# Shaping a minibinder against ribonuclease VapC

The binder covers a mostly helical surface of the bacterial ribonuclease VapC. Tyrosine, phenylalanine and methionine side chains offer nonpolar patches there, among short loops and charged residues, many of them arginines.

Target sequence: MLVDTDVLIWYMRGNRNAFNAIEKKNNFHISVITYIELVQGMRNKMELNALRKSLRNWNVSIIYITEEISAKAMFYVEQHYLSQSIELADVFIGATAVAYGLPLLTGNEKHYKPLKDVRVTRFHP

Starting binder, 65 residues: MNLTKEEAQRKFKELREKIMKVYESDDLSPEEKKELKSLYRELADHVAEYGNKLSEEDLSSFFRR

Co-folded model of the target and the binder:
């Protein structure tokens, strides 16, 4: 399972559905994009350290951007360049899910519907 | 017994502070990992019952955004 950024934010906010979703997993994956987005939300070194410890506690595996992921992201952008705004983060996260054959757990399913090969598992907060 | 808005906000803040306190350790012991799971469960139960009395400012005070 590739877990989207919003699910982890909901978990940290105390959302019960996010807690239950994460607690059931022995491990899960995140994109390096999700890691970066979470870091950008930290206000100081104490929060950053807490984030790093949380990821270790969850046994998270980070998927970095490979040549295949980059090529898929370029394909998505070219397919949808006339659409409403496509977020760069969503394109890379979706490309990661497809390249690794992982379902994506997200509450932002409509952001990924244009990215046709992405298999979404819906998260409801 | 039903918490007031102010009591619900105070308990949320207290749970958040306890969680951050555990993360002050350089390494998490097995006991601290168990404590974190329990605290996050408590937080989730509290938000499930009293989330309607918590503002977006309260909820986002744990992480920006």

All complexes here are modelled, and their binding outcomes are predicted rather than measured. Each design changes the baseline, the best binder so far, and only improvements are carried forward.

## Design 1: glutamate 24 to alanine, arginine 41 to phenylalanine

Glu24, in the binder's first helix, grazes target Met46 and Lys53, while Arg41, in its second, rests on target Phe19. Is this variant predicted to bind worse than the baseline?

Result: Yes, far worse. No reliable binding arrangement emerges, and the two changes cannot be judged separately.

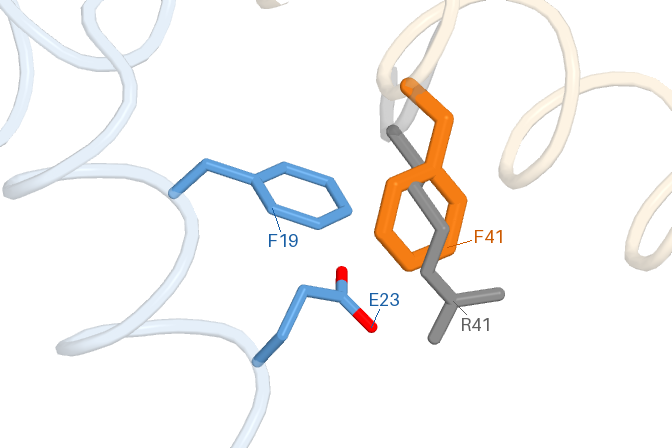
Arginine 41 to phenylalanine, with the old side chain gray, the new one orange, and target Phe19 and Glu23 blue. In every panel, a dashed line is a polar contact in that particular model; the text follows the consensus of the predictions, so the two can differ.

## Design 2: leucine 28 to lysine, phenylalanine 63 to glutamate

Both sit in binder loops: Leu28 brushes target Lys53, and Phe63 lies against target Met12 and Met42. Is it correct to expect this variant to outperform the baseline?

Result: Incorrect; it is predicted to underperform badly, and its placement is uncertain. A carboxylate probably suits the methionines poorly, though the new lysine may contribute.

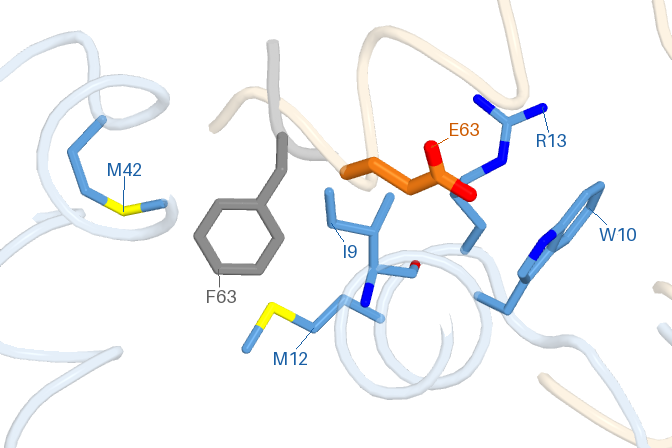
Phenylalanine 63 to glutamate, overlaid on the earlier pose, with target Met12 and Met42.

## Design 3: leucine 59 to asparagine

Leu59, in the binder's third helix, just reaches target Arg13. Which better describes the modelled variant: a stronger binder than the baseline, or a weaker one?

Result: A weaker one, with no dependable predicted pose. Asparagine is polar and forms helices less readily than leucine, which may unsettle this segment.

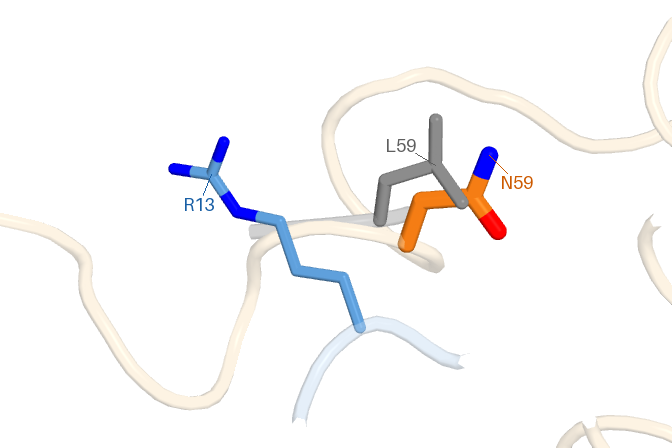
Leucine 59 to asparagine, with target Arg13.

## Design 4: leucine 59 to tyrosine

The same leucine, at the fringe of target Arg13, becomes aromatic. Is this variant expected to bind the target worse than the baseline?

Result: No, it is predicted to bind better, and it becomes the baseline. Binder Tyr59 settles against target Arg13, probably because a broad ring offers arginine more surface to lie on.

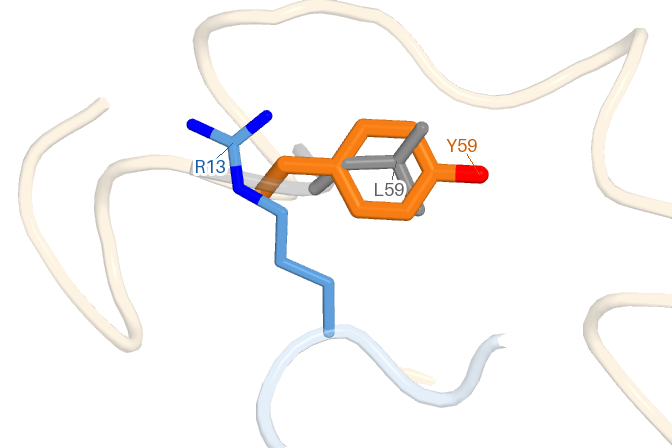
Leucine 59 to tyrosine, with target Arg13.

## Design 5: tyrosine 40 to histidine

Tyr40, in the binder's second helix, leans on target Tyr11 and Phe19. Is predicted binding worse with histidine?

Result: No, the two are comparable, so tyrosine stays. Histidine keeps both contacts, suggesting that a smaller ring can do similar work.

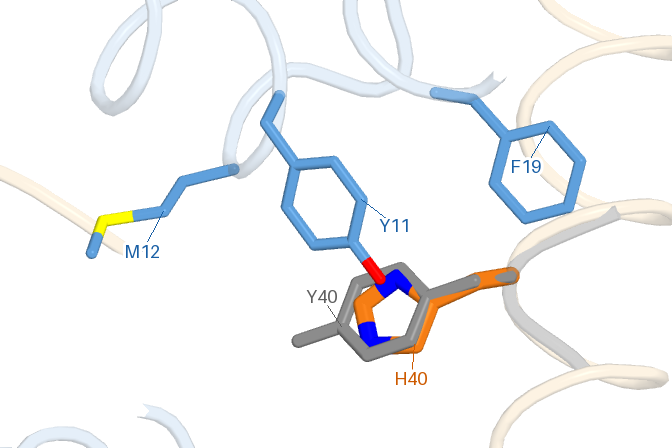
Tyrosine 40 to histidine, with target Tyr11, Met12 and Phe19.

## Design 6: glutamate 24 to glutamine

Binder Glu24 only skims target Lys53. Is it correct to expect its neutral counterpart to outperform the baseline?

Result: Incorrect; it is predicted to underperform. Glutamine lightly touches target Met46 and Lys53, and binder Lys33 leaves target Asn57. These small shifts offer no clear explanation.

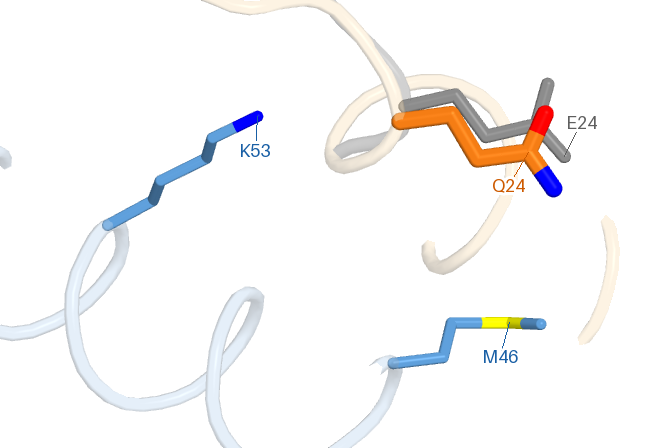
Glutamate 24 to glutamine, with target Met46 and Lys53.

## Design 7: tyrosine 40 to tryptophan, arginine 64 to glycine

Binder Tyr40 meets target Tyr11 and Phe19, while Arg64, in the binder's tail, shares a backbone hydrogen bond with target Gly41. Is the modelled variant a stronger binder than the baseline, or a weaker one?

Result: A far stronger one in the prediction, and both changes are kept. Binder Trp40 adds target Met12 to its partners, while Gly64 makes no lasting contact. Binder Phe63 gains target Ala50, and binder Phe62 leaves target Met12. The larger ring plausibly covers the nonpolar patch better, but a more flexible tail could also help.

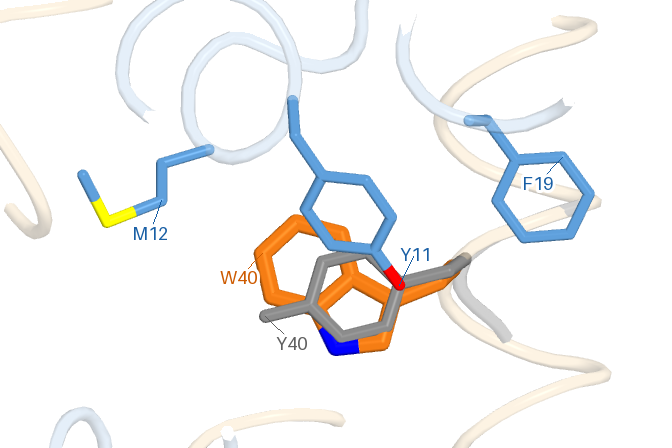
Tyrosine 40 to tryptophan, with target Tyr11, Met12 and Phe19.

## Design 8: valine 47 to glutamine

Val47, in the binder's second helix, sits against the target's loop at Gly14. Is this variant expected to bind the target worse than the baseline?

Result: Yes, much worse. Glutamine keeps that contact and binder Phe62 regains target Met12, but binder Lys33 and Ser61 lose target Asn57 and Arg43, respectively. A long polar side chain may fit this close approach poorly and shift the binder.

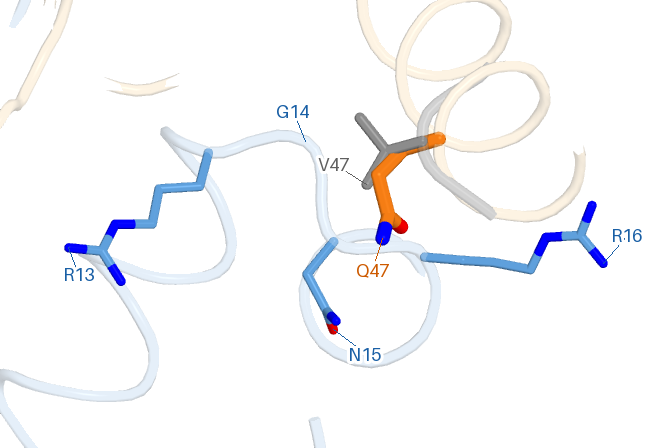
Valine 47 to glutamine, with target Arg13 through Arg16.

## Design 9: serine 60 to asparagine

Ser60, in the binder's third helix, hydrogen-bonds through its backbone to target Arg43. Is predicted binding worse with asparagine?

Result: No, they are comparable, and serine stays. The bond persists, presumably because it does not involve the side chain.

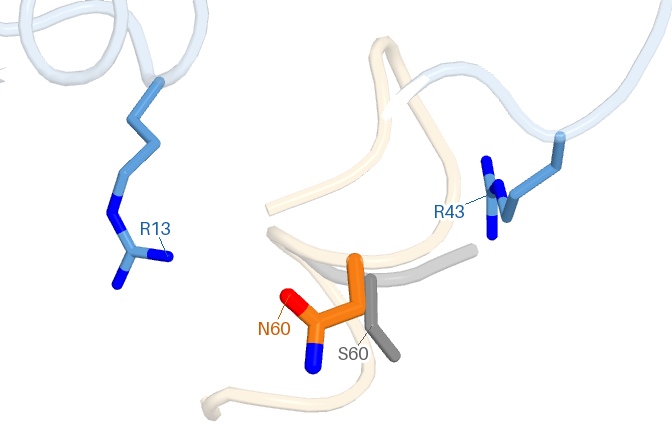
Serine 60 to asparagine, with target Arg13 and Arg43.

## Design 10: tryptophan 40 to arginine, tyrosine 59 to phenylalanine

Binder Trp40 covers target Tyr11, Met12 and Phe19, and binder Tyr59 lies on target Arg13. Is it correct to expect this variant to outperform the baseline?

Result: Incorrect; it is predicted to fall far short. Binder Phe59 retains target Arg13, but binder Arg40 misses target Met12. Elsewhere on the binder, Lys33, Lys37 and Ser61 lose contacts, while Asp26 gains a backbone hydrogen bond to target Arg56. Charge on the nonpolar patch is the likelier cause, though the missing hydroxyl may matter.

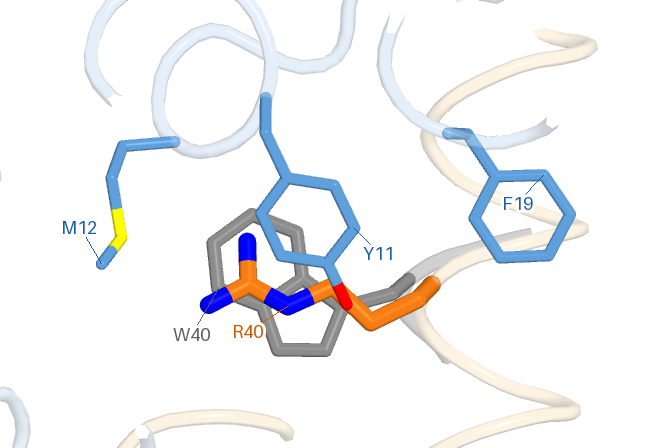
Tryptophan 40 to arginine, with target Tyr11, Met12 and Phe19.

## Design 11: glutamate 24 to glutamine

This change returns in a binder now carrying Trp40 and Gly64, where Glu24 still grazes target Lys53. Which describes the modelled variant: stronger than the baseline, or weaker?

Result: Neither; predicted binding is equivalent, so glutamate stays. Glutamine now rests on target Met46, and its effect seems to depend on the surrounding design.

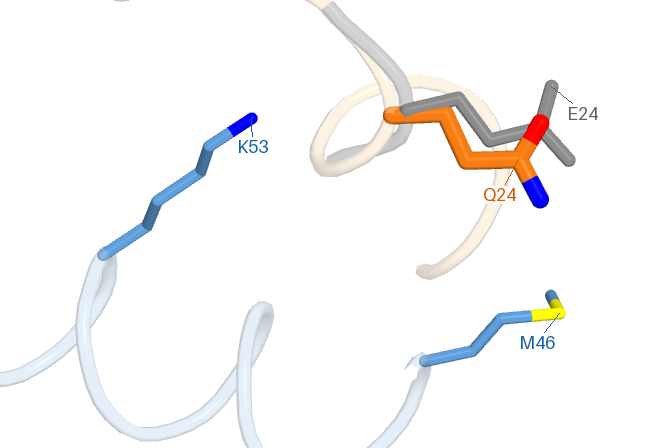
Glutamate 24 to glutamine, with target Met46 and Lys53.

## Design 12: alanine 44 to histidine

Ala44, in the binder's second helix, nestles against target Arg16 and Phe19. Is this variant expected to bind the target worse than the baseline?

Result: Yes, far worse. Histidine hydrogen-bonds to the backbone of target Tyr11 and contacts target Tyr11, Gly14, Asn15 and Phe19, but binder Lys33, Leu43 and Ala48 lose their partners. The ring probably wedges the helix away.

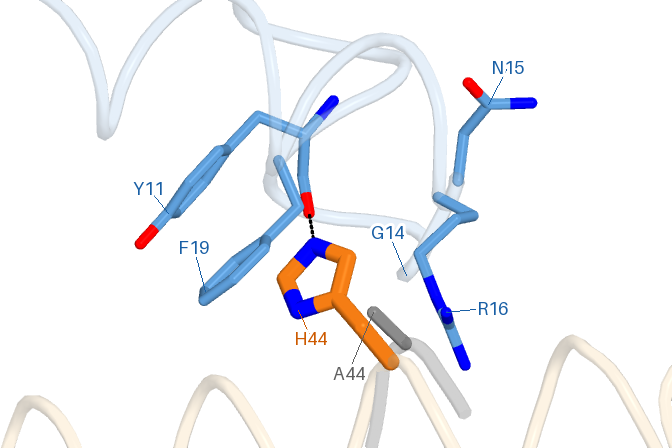
Alanine 44 to histidine, with target Tyr11, Gly14, Asn15, Arg16 and Phe19.

## Design 13: tryptophan 40 to phenylalanine, phenylalanine 63 to alanine

Binder Trp40 spans target Tyr11, Met12 and Phe19; binder Phe63 touches target Met12, Met42 and Ala50. Is predicted binding worse with smaller side chains?

Result: Yes, much worse. Both positions lose target Met12, and alanine makes only glancing contacts. Binder Phe62 picks up that methionine, while binder Ala48 leaves target Arg16. Reduced nonpolar coverage is the likely cause, with each change's share unknown.

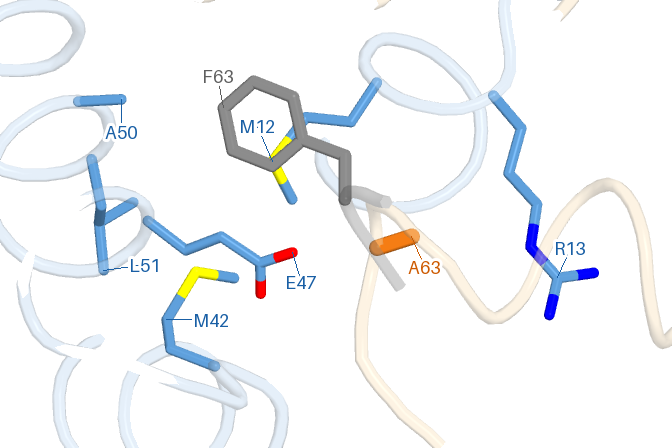
Phenylalanine 63 to alanine, with target Met12, Met42 and Ala50.

## Design 14: alanine 48 to glycine

Ala48, in the binder's second helix, touches target Arg16. Is it correct to expect the glycine variant to outperform the baseline?

Result: Incorrect; it is predicted to underperform. The contact disappears with the methyl group, and glycine may also loosen the helix.

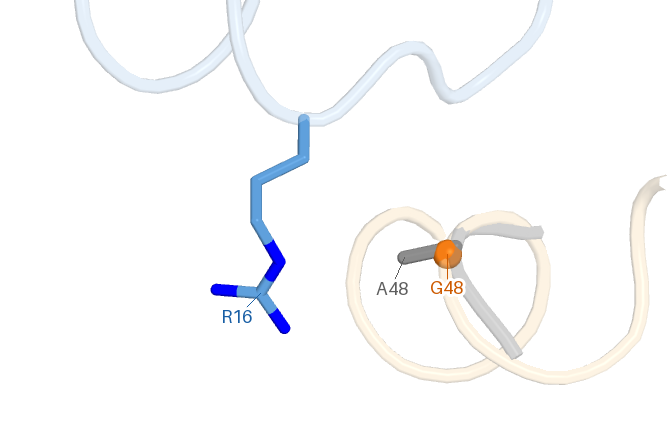
Alanine 48 to glycine, with target Arg16.

## Design 15: arginine 41 to lysine, leucine 43 to serine

In the binder's second helix, Arg41 rests on target Phe19 and Leu43 on target Gly14. Is the modelled variant a stronger binder than the baseline, or a weaker one?

Result: A stronger one by prediction, and both changes are kept. Lysine holds target Phe19, while serine only brushes target Gly14. The binder's own Arg16 now hydrogen-bonds to the backbone of target Met12 and Arg13. Removing leucine's bulk may make room for this, although neither change is tested alone.

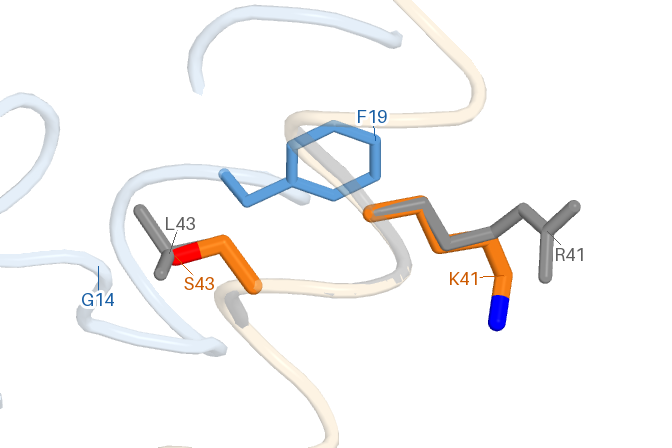
Arginine 41 to lysine and leucine 43 to serine, with target Gly14 and Phe19.

## Design 16: glycine 64 to aspartate

Gly64, in the binder's tail, skims target Gly41, Arg43 and Glu47. Is this variant expected to bind the target worse than the baseline?

Result: Yes, worse. Aspartate forms a salt bridge with target Arg43, but binder Met20, Phe63 and Arg65 lose contacts with target Glu47, Ala50 and Arg13, respectively. The bridge may draw the tail out of a better arrangement.

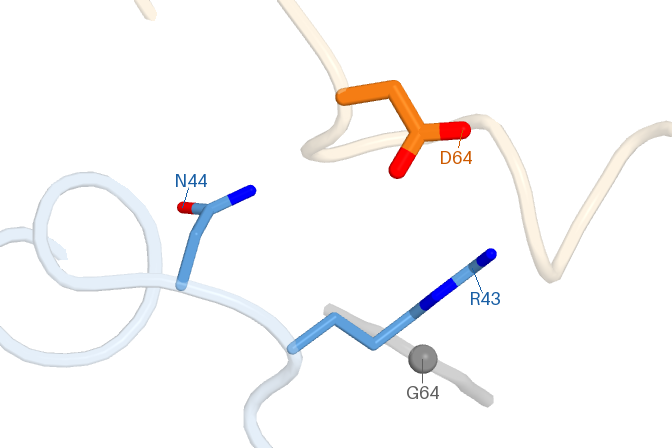
Glycine 64 to aspartate, the old binder overlaid on the new pose, with target Arg43 and Asn44.

## Design 17: glutamate 24 to aspartate, alanine 44 to glycine

Binder Glu24 just reaches target Lys53, and binder Ala44 fits against target Arg16 and Phe19. Is predicted binding worse when both are shortened?

Result: Yes, far worse, and the model finds no convincing placement. Both replacements favor helices less, and glycine removes a contacting methyl group, so either could be responsible.

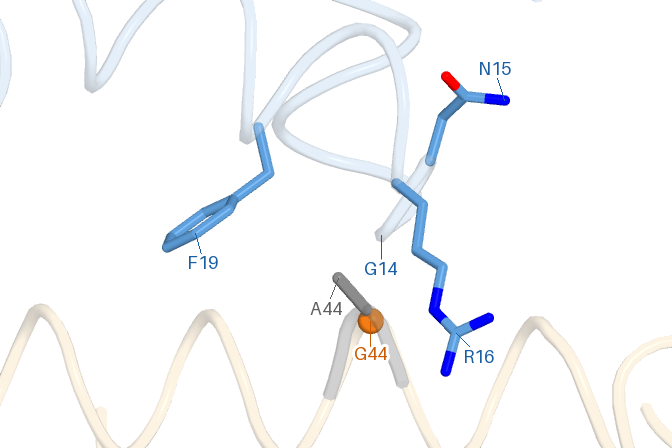
Alanine 44 to glycine, with target Gly14, Asn15, Arg16 and Phe19.

## Design 18: glutamate 56 to tyrosine, serine 60 to glutamate

In the binder's third helix, Glu56 forms a salt bridge with target Arg13, and the Ser60 backbone bonds to target Arg43. Is it correct to expect this variant to outperform the baseline?

Result: Incorrect; it is predicted to underperform greatly. The backbone bond survives, but tyrosine finds no steady partner, and binder Phe63 trades target Glu47 for Leu51. The lost salt bridge is a plausible cause, though it is not isolated.

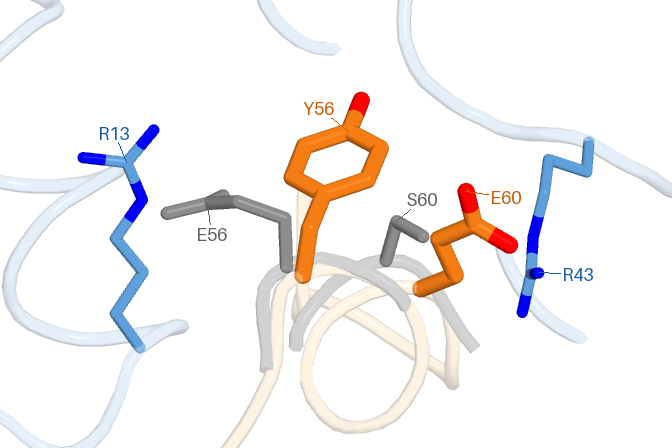
Glutamate 56 to tyrosine and serine 60 to glutamate, with target Arg13 and Arg43.

## Design 19: alanine 44 to leucine, serine 60 to glycine

Binder Ala44 abuts target Arg16 and Phe19, while binder Ser60 holds target Arg43 through a backbone bond. Which describes the modelled variant: stronger than the baseline, or weaker?

Result: Far weaker by prediction, without a trustworthy pose. Leucine may crowd the interface, and glycine may destabilize the third helix.

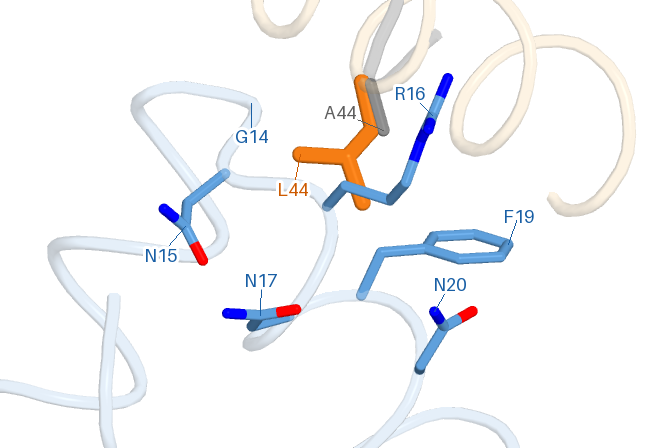
Alanine 44 to leucine, overlaid on the earlier pose, with target Arg16, Phe19 and their neighbors.

## The best design

Design 15 is the best overall, predicted to bind far better than the start and modelled with a confident interface. It carries Trp40, Lys41, Ser43, Tyr59 and Gly64.

Final sequence: MNLTKEEAQRKFKELREKIMKVYESDDLSPEEKKELKSLWKESADHVAEYGNKLSEEDYSSFFGR

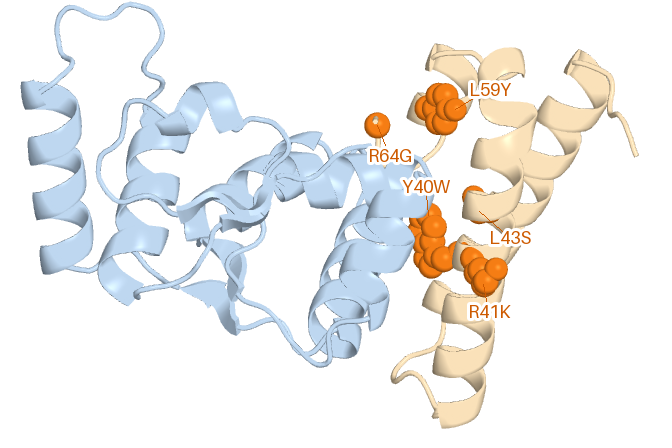
The final complex, with the target pale blue, the binder pale orange, and side chains that differ from the start as orange spheres.

## What this target wants

The predictions favor aromatic binder side chains at three sites: Trp40 over target Tyr11, Met12 and Phe19; Phe63 against target Met12, Met42 and Ala50; and Tyr59 on target Arg13. Binder Met20 and Tyr23, never varied, cover the target helix around Ala50. Where the binder's second helix passes target Gly14, Arg16 and Phe19, they favor compact nonpolar residues: binder Ala44, Val47 and Ala48.

Polar contacts complete the modelled interface. Binder Asp45 and Glu56 pair with target Arg16 and Arg13, respectively, and binder Arg16 reaches the target backbone once Lys41 and Ser43 are present. The backbone of binder Ser60 and Ser61 holds target Arg43.

On the binder, the predictions discourage bulk at position 44, glutamine at 47, glycine at 48, asparagine at 59 and aspartate at 64. Paired changes also caution against charge at 40 and against losing the ring at 63 or the acid at 56. A new hydrogen bond or salt bridge appears to be a poor trade when it displaces several existing contacts.